Target, a translation elongation factor EFTu/EF1A C-terminal domain-containing protein from the Chryseobacterium group: MKQPSHFKALINYYSTEKGGLVSPISTGFRAAFQFPFELQTYIGVHIFEEEDLIFPGDSATLDIALINADSFLDKLYTGMDFEISDNSGIIANGIITNVYS

Starting binder, a 126-residue nanobody: QVQLQESGGGLVQPGSSLRLSCAASGFTFERYRMHWVRQAPGKGPEWVSIITGFLGTTNYATSVKGRFSISRDNPSKTLYLQMNSLRPEDSAVYYCARDQISLDLDSDHVTVTLYRGQGTQVTVSS

Predicted complex (target, then binder):
Amino acid sequence: MKQPSHFKALINYYSTEKGGLVSPISTGFRAAFQFPFELQTYIGVHIFEEEDLIFPGDSATLDIALINADSFLDKLYTGMDFEISDNSGIIANGIITNVYS
Amino acid sequence: QVQLQESGGGLVQPGSSLRLSCAASGFTFERYRMHWVRQAPGKGPEWVSIITGFLGTTNYATSVKGRFSISRDNPSKTLYLQMNSLRPEDSAVYYCARDQISLDLDSDHVTVTLYRGQGTQVTVSS
């Protein structure tokens, strides 16, 4: 949670019925981030207000911090698409709205 | 049981086109990124192309960019590779593959492995 954010994104979480999230998530939620032009997969930490929840099927704009991604940060850009996965497959898609530098 | 069955390979002349297919079953196809990987005799595996699950975004190895096109049809659970302007160096066994993410939040470690089919042979020769 205390990691500096690398970007802000609009993220669409798939509903439970569509194979997405199975429960609401709170800030600090970690999942795999996969970018279309990058074969490496990174863990991303969701960063938003502590009292807020994101429910299955929600869309939200929030900050992301990638773990162990220093060599990739230069490749981030506004408008970049990505998918978010857990061990059961893709649970969300998103688009970068702002890159922090 | 995850199953991937490739087809459409064959013997063709240089400059020809081929379209490979991969029938998938045993998993929710649209929720996984899909790949093509190839392996020529006496060489290690070479990654060829990827297509994302929901967004359908694609990427290619430099050696095939502009000549090959990956696509998927999620309702029929089928992955395709359109190969144009084939060259002798494209000769290989082509494998359809699904990536599998293993996420370990205790160590902040993520591993991606590939589950591959049996492959289909493509031979480009005069």
């Amino acid at each position: 949670m205390k990691q500096p954010s690398h970007f802000k994104a609009l993220i669409n979480y798939y509903s439970t019925e569509k194979g997405g999230l199975v429960s609401p998530i709170s800030t600090g939620f970690r999942a795999a981030f996969q970018f279309p032009f990058e074969l490496q997969t990174y863990i991303g930490v969701h960063i938003f207000e502590e009292e807020d929840l994101i429910f299955p099927g929600d869309s939200a704009t929030l900050d992301i911090a990638l773990i162990n991604a220093d060599s990739f940060l230069d490749k981030l850009y506004t408008g970049m698409d990505f998918e978010i996965s857990d061990n059961s497959g893709i649970i969300a898609n998103g688009i970068i709205t702002n890159v922090y530098s | 049981q995850v199953q991937l069955q490739e087809s459409g390979g064959g013997l063709v002349q240089p400059g020809s086109s081929l379209r490979l297919s991969c029938a998938a079953s045993g998993f929710t196809f649209e929720r996984y990124r899909m790949h093509w990987v190839r392996q020529a005799p006496g060489k290690g595996p070479e990654w060829v192309s990827i297509i994302t699950g929901f967004l359908g975004t694609t990427n290619y190895a430099t050696s095939v960019k502009g000549r090959f096109s990956i696509s998927r049809d999620n309702p029929s659970k089928t992955l395709y590779l359109q190969m144009n302007s084939l060259r002798p160096e494209d000769s290989a066994v082509y494998y359809c593959a699904r990536d599998q993410i293993s996420l370990d939040l205790d160590s902040d470690h993520v591993t991606v492995t590939l589950y591959r089919g049996q492959g289909t042979q493509v031979t480009v020769s005069s």

The site spans target strands carrying Arg30 to Gln34, Ile43 and Asp81 to Ser85, plus loops that include Tyr14, Pro36 to Thr41 and Asp86 to Ile90. Numbering runs sequentially along each chain, not by an antibody scheme. All structures and effects on binding here are computed predictions, not measurements. Each mutant is made from the best design so far, the incumbent, and compared with it.

## Mutant 1: p.Tyr32Phe

In CDR1, Tyr32 rests against target Ser88 and Gly89 and hydrogen-bonds to the Ser88 backbone. When p.Tyr32Phe is introduced, the predicted complex is about as tight as before. Phe32 keeps only the Gly89 contact, so the hydroxyl seems dispensable. The starting design remains the incumbent.

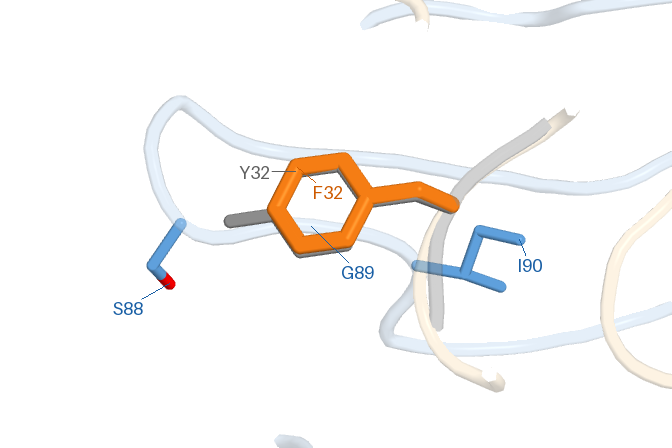
Binder p.Tyr32Phe beside target Ser88, Gly89 and Ile90, with the old side chain gray, the new one orange and target residues blue. In every panel, a dashed line is a polar contact in that particular model; the text follows the consensus of the predictions, so the two can differ.

## Mutant 2: p.Thr57Tyr

Thr57 in CDR2 touches target Pro36 and Phe37. The modelled p.Thr57Tyr variant looks like neither a better nor a worse binder than the incumbent, which stays. Tyr57 keeps Pro36 and trades Phe37 for a hydrogen bond to target Asp81, plausibly an even exchange.

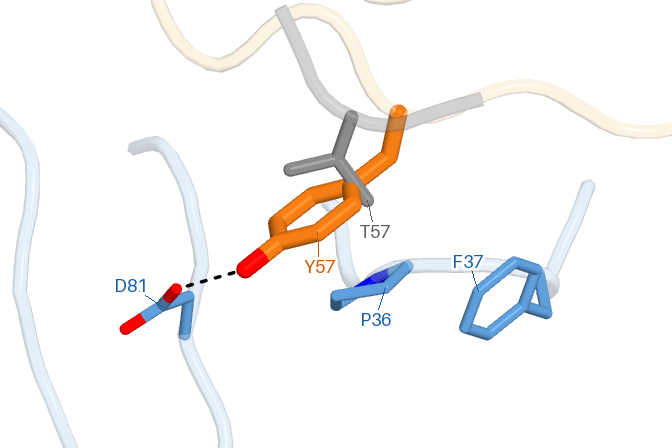
Binder p.Thr57Tyr with target Pro36, Phe37 and Asp81.

## Mutant 3: p.Arg31Phe and p.Gly53Tyr

CDR1's Arg31 lies against target Tyr14 and hydrogen-bonds to the backbones of Lys18 and Ile90. CDR2's Gly53 grazes target Glu83 and Ile90. With both edits, the binder is expected to bind less avidly, and they are dropped. No reliable pose emerges, so contacts cannot tell us which edit is responsible.

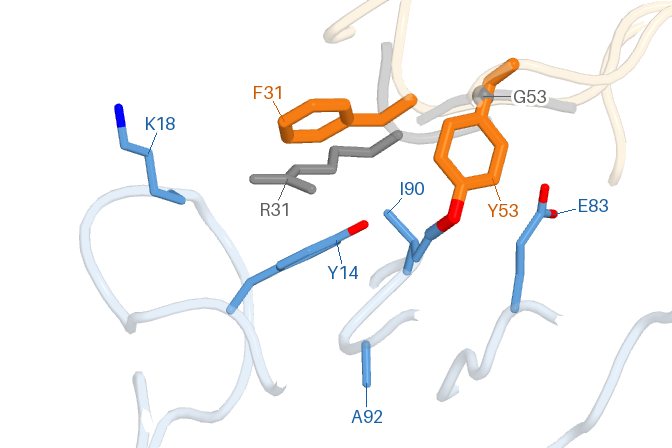
Binder p.Arg31Phe and p.Gly53Tyr near target Tyr14, Lys18, Glu83 and Ile90.

## Mutant 4: p.Asn59Gly and p.Leu105Phe

Asn59 in CDR2 contacts target Phe37, and Leu105 in CDR3 leans on target Arg30. The model says this pair weakens the interface, so the incumbent stands. One edit removes a side chain and the other adds a ring, but the binder's placement is too uncertain to explain the loss.

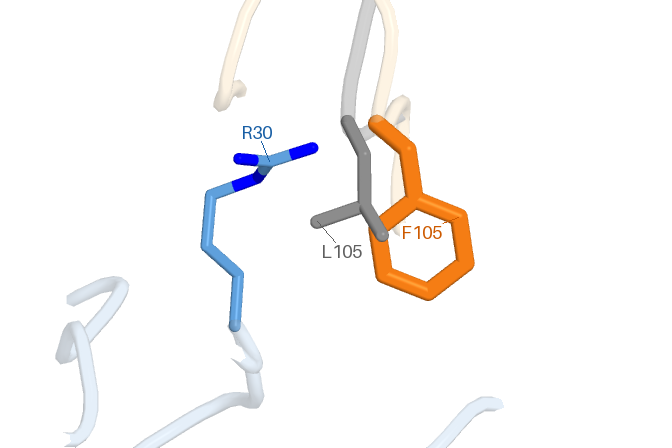
Binder p.Leu105Phe next to target Arg30.

## Mutant 5: p.Ser102Gln and p.Val110His

Both positions are in CDR3: Ser102 brushes target Asn87, while Val110 sits on target Thr41, Tyr42 and Ile43. Introducing the pair sharply lowers predicted affinity, and neither edit is kept. There is no dependable pose to inspect. A larger, polar histidine may fit valine's spot poorly, though Gln102 could also contribute.

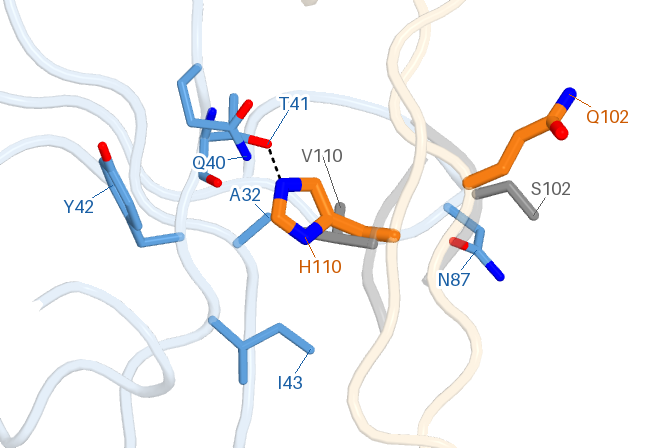
Binder p.Ser102Gln and p.Val110His with target Thr41, Tyr42, Ile43 and Asn87.

## Mutant 6: p.Leu103Ser

CDR3's Leu103 nestles against target Ala31 and Ile43, and its backbone hydrogen-bonds to target Asn87. This edit leaves predicted affinity about as is and is not adopted. Ser103 loses the hydrophobic packing but keeps the backbone bond. New backbone hydrogen bonds, from binder Ile101 to target Asn87 and from binder Asp106 to target Arg30, may compensate.

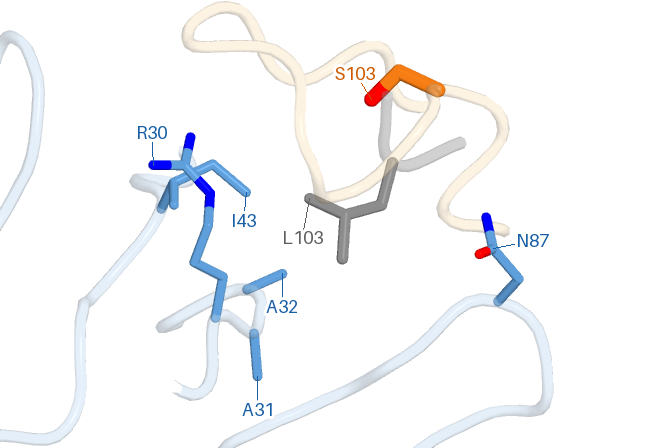
Binder p.Leu103Ser among target Arg30, Ala31, Ile43 and Asn87.

## Mutant 7: p.Tyr32Phe and p.Phe54Gly

Binder Tyr32 contacts target Ser88 and Gly89. Phe54 in CDR2 meets target Tyr14 and bonds through its backbone to target Glu83. When both edits are introduced, the predicted complex is tighter, and this becomes the incumbent.

Phe32 keeps its Gly89 contact, Gly54 keeps the Glu83 bond, and binder Thr57 gains a hydrogen bond to target Asp81. Since p.Tyr32Phe alone is neutral, the gain probably depends on glycine, whose conformational freedom may help CDR2 settle against the strand.

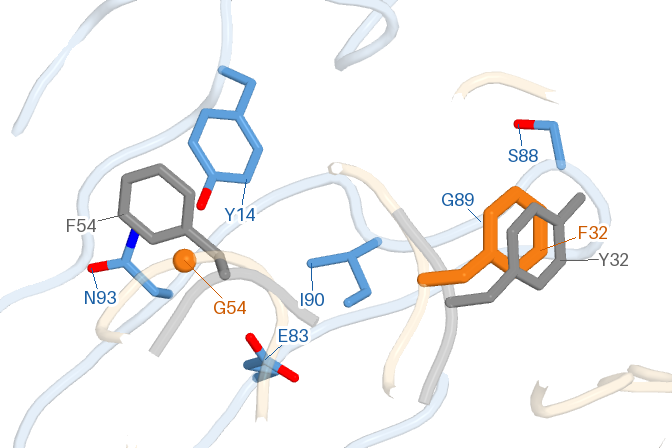
Binder p.Tyr32Phe and p.Phe54Gly with target Tyr14, Glu83, Ser88 and Gly89.

## Mutant 8: p.Leu103Ile and p.Val110Tyr

Binder Leu103 touches target Ala31, Ile43 and Asn87, and binder Val110 touches target Thr41 and Ile43. In the prediction, this variant looks like a far worse binder than the incumbent and is discarded. It yields no trustworthy geometry. Bulk at position 110 is again a suspect, but isoleucine's branching near the backbone could matter too.

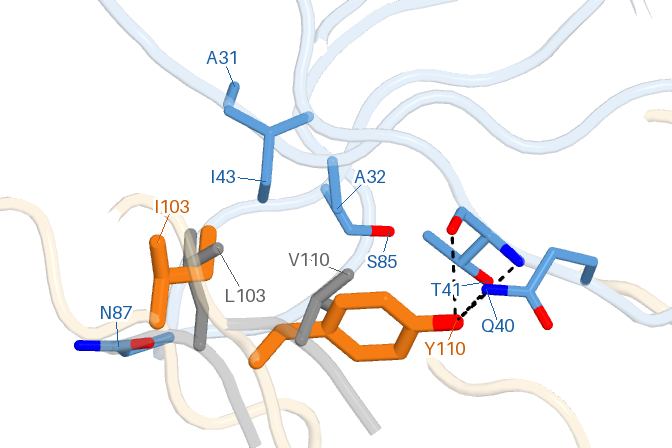
Binder p.Leu103Ile and p.Val110Tyr around target Ala31, Thr41, Ile43 and Asn87.

## Mutant 9: p.Leu105Gln

Binder Leu105 lies along target Arg30 and makes a backbone hydrogen bond to it. With p.Leu105Gln, the modelled binder may well bind just as before, so the incumbent stays. Gln105 has no persistent target contact, and hydrogen bonds elsewhere reshuffle. The leucine contact therefore seems nonessential.

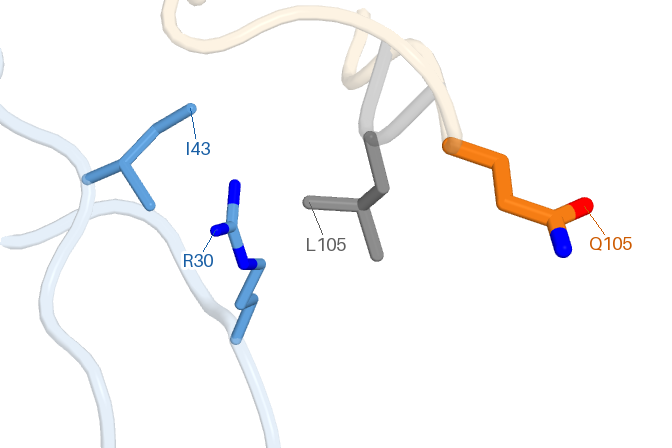
Binder p.Leu105Gln near target Arg30 and Ile43.

## Mutant 10: p.Asn59Asp and p.Asp108Leu

Binder Asn59 now only skims target Pro36 and Phe37. CDR3's Asp108 forms a salt bridge with target Arg30 and touches target Ile67. The model says the pair leaves the interface about as strong, and it is not carried forward. Asp59 contacts Phe37, while Leu108 lies against Arg30 and Ile67. This packing may offset the lost salt bridge, though the separate effects are unknown.

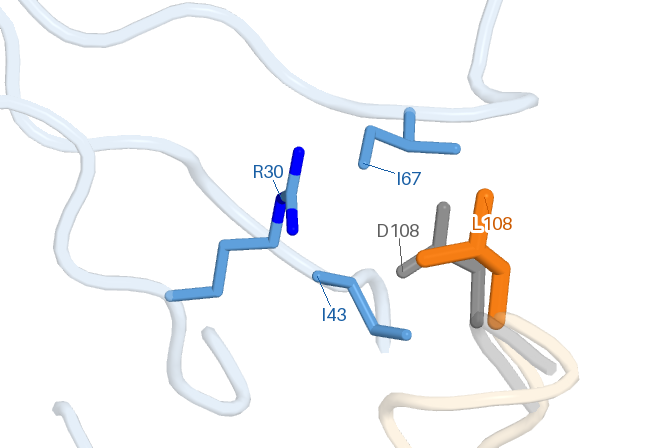
Binder p.Asp108Leu with target Arg30, Ile43 and Ile67.

## Mutant 11: p.Arg31Gly and p.Ile101Val

Binder Arg31 touches target Tyr14 and pairs backbone to backbone with target Ile90. CDR3's Ile101 contacts target Ala32 and Gln34. Introducing these smaller residues roughly keeps predicted affinity, leaving the incumbent in place. Gly31 retains the Ile90 bond, and Val101 meets target Ala32 and Ser85. At position 31, the backbone may matter more than the side chain.

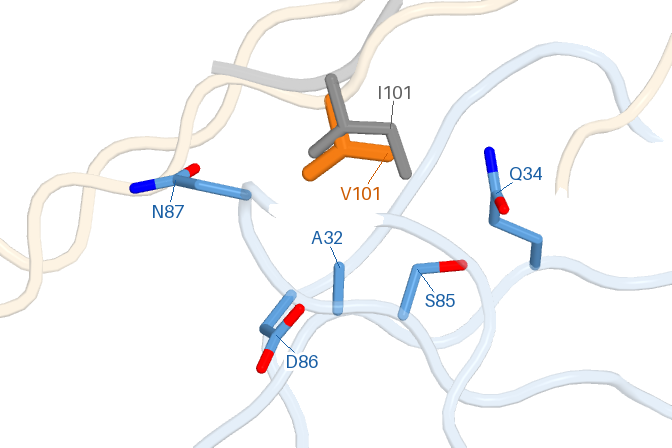
Binder p.Ile101Val beside target Ala32, Gln34 and Ser85.

## Mutant 12: p.Thr28Leu and p.Thr52Ser

Thr28 in CDR1 makes no lasting target contact, while Thr52 in CDR2 sits against target Pro36 and Glu83. This pair greatly improves predicted affinity, and both edits join the incumbent.

Leu28 only grazes target Lys18 and Gly19, and Ser52 just reaches Glu83, which hardly explains so large a gain. Binder Leu55 does gain packing against target Phe82 and Glu83, so the smaller serine may let CDR2 reseat. Neither edit is tested alone, however.

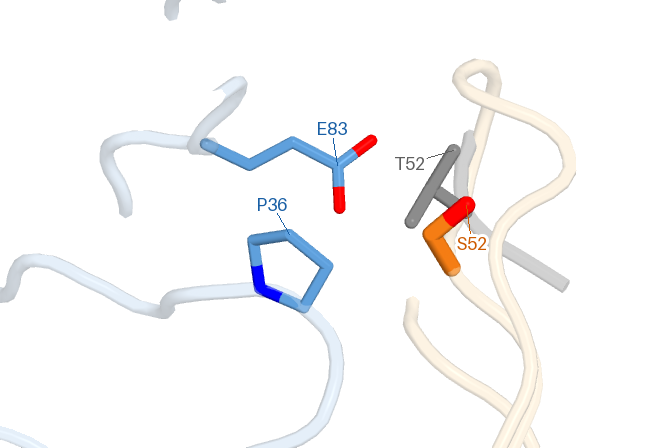
Binder p.Thr52Ser with target Pro36 and Glu83.

## Mutant 13: p.Leu103Ser and p.Val110His

Binder Leu103 now contacts target Ala31, Ala32, Ile43 and Asp86 and bonds to Asn87. Binder Val110 covers target Thr41 and Ile43. When both edits are introduced, the predicted complex is much weaker, and they are rejected.

Ser103 retains only glancing contact with Ile43 and Asn87. His110 hydrogen-bonds to Thr41 and touches target Tyr42 and Ile43, apparently without rescuing the fit. Serine alone is tolerated in mutant 6, which points toward histidine or the combination, although the background has since changed.

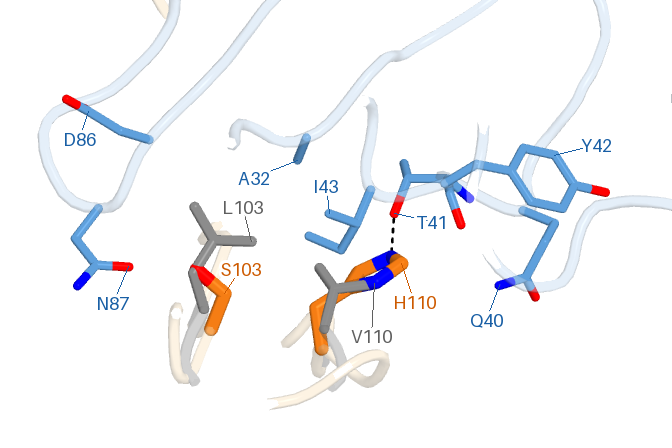
Binder p.Leu103Ser and p.Val110His among target Thr41, Tyr42, Ile43 and Asn87.

## Mutant 14: p.Asp99Glu

Asp99 in CDR3 hydrogen-bonds to target Gln34. The modelled p.Asp99Glu variant looks like a better binder than the incumbent and replaces it. Glu99 has the same partner, so no new contact accounts for the gain. Its extra methylene may let the carboxylate reach Gln34 with less strain.

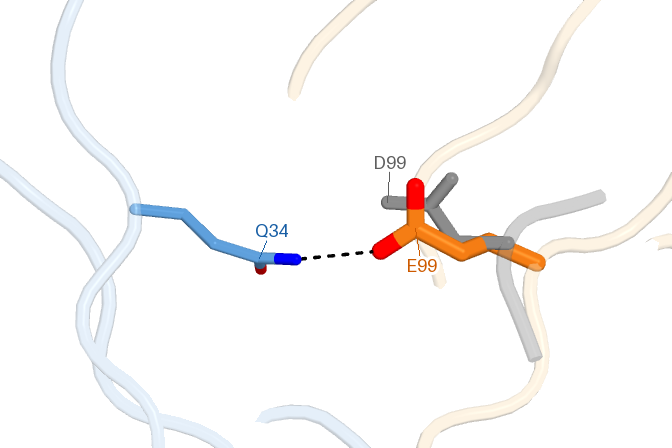
Binder p.Asp99Glu next to target Gln34.

## Mutant 15: p.Phe32Asn and p.Leu103Gln

Binder Phe32 rests on target Ser88 and Gly89, and binder Leu103 occupies the target patch around Ala31, Ala32 and Ile43. With these polar replacements, the binder is expected to bind far less avidly, so neither is kept.

Asn32 merely brushes target Ile90. Gln103 keeps target Ile43 and Asn87 and bonds to the target Arg30 backbone, but loses both alanines and Asp86. Lost nonpolar packing at either or both positions is a likely cause.

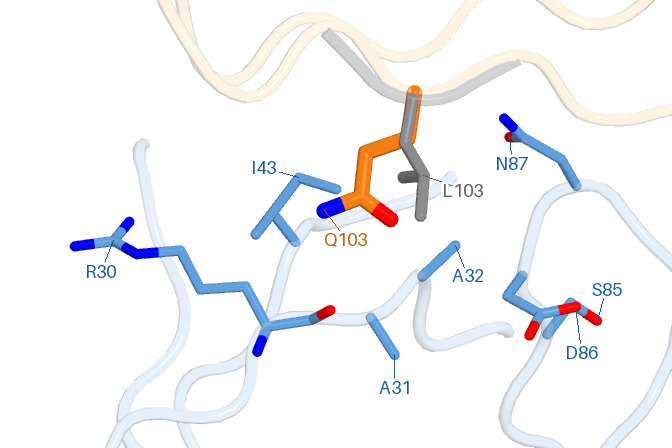
Binder p.Leu103Gln with target Arg30, Ala31, Ala32, Ile43 and Asn87.

## Mutant 16: p.Gly53Tyr and p.Asn59Thr

Binder Gly53 now makes a backbone hydrogen bond to target Glu83, and binder Asn59 touches target Leu39. The model says the pair severely weakens the interface, and the incumbent holds.

Tyr53 presses against target Glu83 and Ile90, while Thr59 skims target Phe37. Binder positions 53 and 54 both lose their backbone bonds to Glu83, and binder Arg33 loses its bond to target Gln34. The ring may prop CDR2 away from the strand, though its effect is not isolated.

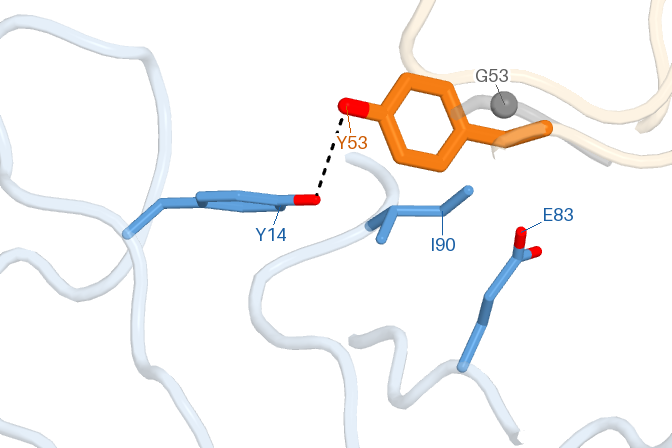
Binder p.Gly53Tyr near target Tyr14, Glu83 and Ile90.

## Mutant 17: p.Gly53Arg

Here binder Gly53, with its backbone bond to target Glu83, changes alone. Introducing p.Gly53Arg lowers predicted affinity steeply, and it is dropped.

Arg53 forms a salt bridge with Glu83 and touches target Ile90, yet its backbone bond is gone. So are the hydrogen bonds from binder Arg31 to target Ile90 and from binder Arg33 to target Gln34. Together with both tyrosine mutants, this suggests there is too little room for a large side chain, even one of complementary charge.

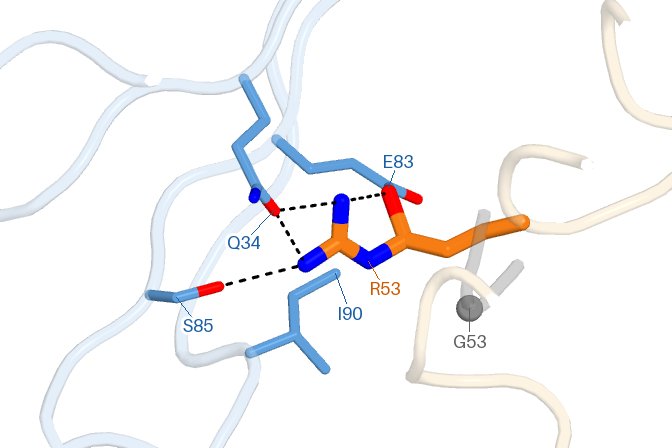
Binder p.Gly53Arg among target Gln34, Glu83, Ser85 and Ile90.

## The resulting design

The best design is mutant 14, carrying p.Thr28Leu, p.Tyr32Phe, p.Thr52Ser, p.Phe54Gly and p.Asp99Glu. It is predicted to bind far better than the start, with a confidently modelled interface.

Its sequence: QVQLQESGGGLVQPGSSLRLSCAASGFLFERFRMHWVRQAPGKGPEWVSIISGGLGTTNYATSVKGRFSISRDNPSKTLYLQMNSLRPEDSAVYYCAREQISLDLDSDHVTVTLYRGQGTQVTVSS

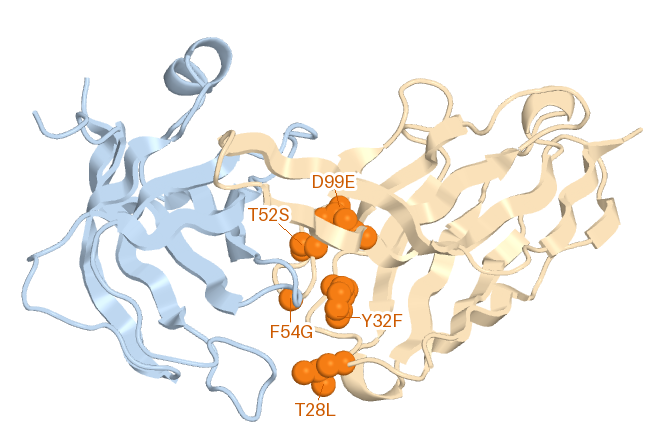
The whole final complex, with the target pale blue, the binder pale orange and side chains that differ from the start as orange spheres.

The predictions favor a compact CDR2, with Ser52, Gly53 and Gly54. Both glycines bond through their backbones to target Glu83, while binder Leu55 covers target Asp81 to Glu83. In CDR1, they favor an aromatic residue at 32 over target Gly89 and a backbone bond from 31 to target Ile90. Leu28 is best kept with Ser52, since their gain comes as a pair.

In CDR3, the favored residues are glutamate at 99 facing target Gln34, leucine at 103 on target Ala31, Ala32 and Ile43, and a small hydrophobic valine at 110 on target Thr41 and Ile43. Binder positions 57, 101, 105 and 108 appear more forgiving.

Avoid bulk at binder position 53, and be wary of rings at 110 or of making 32 and 103 polar together. In these predictions, a new hydrogen bond or salt bridge does not reliably make up for lost close fit.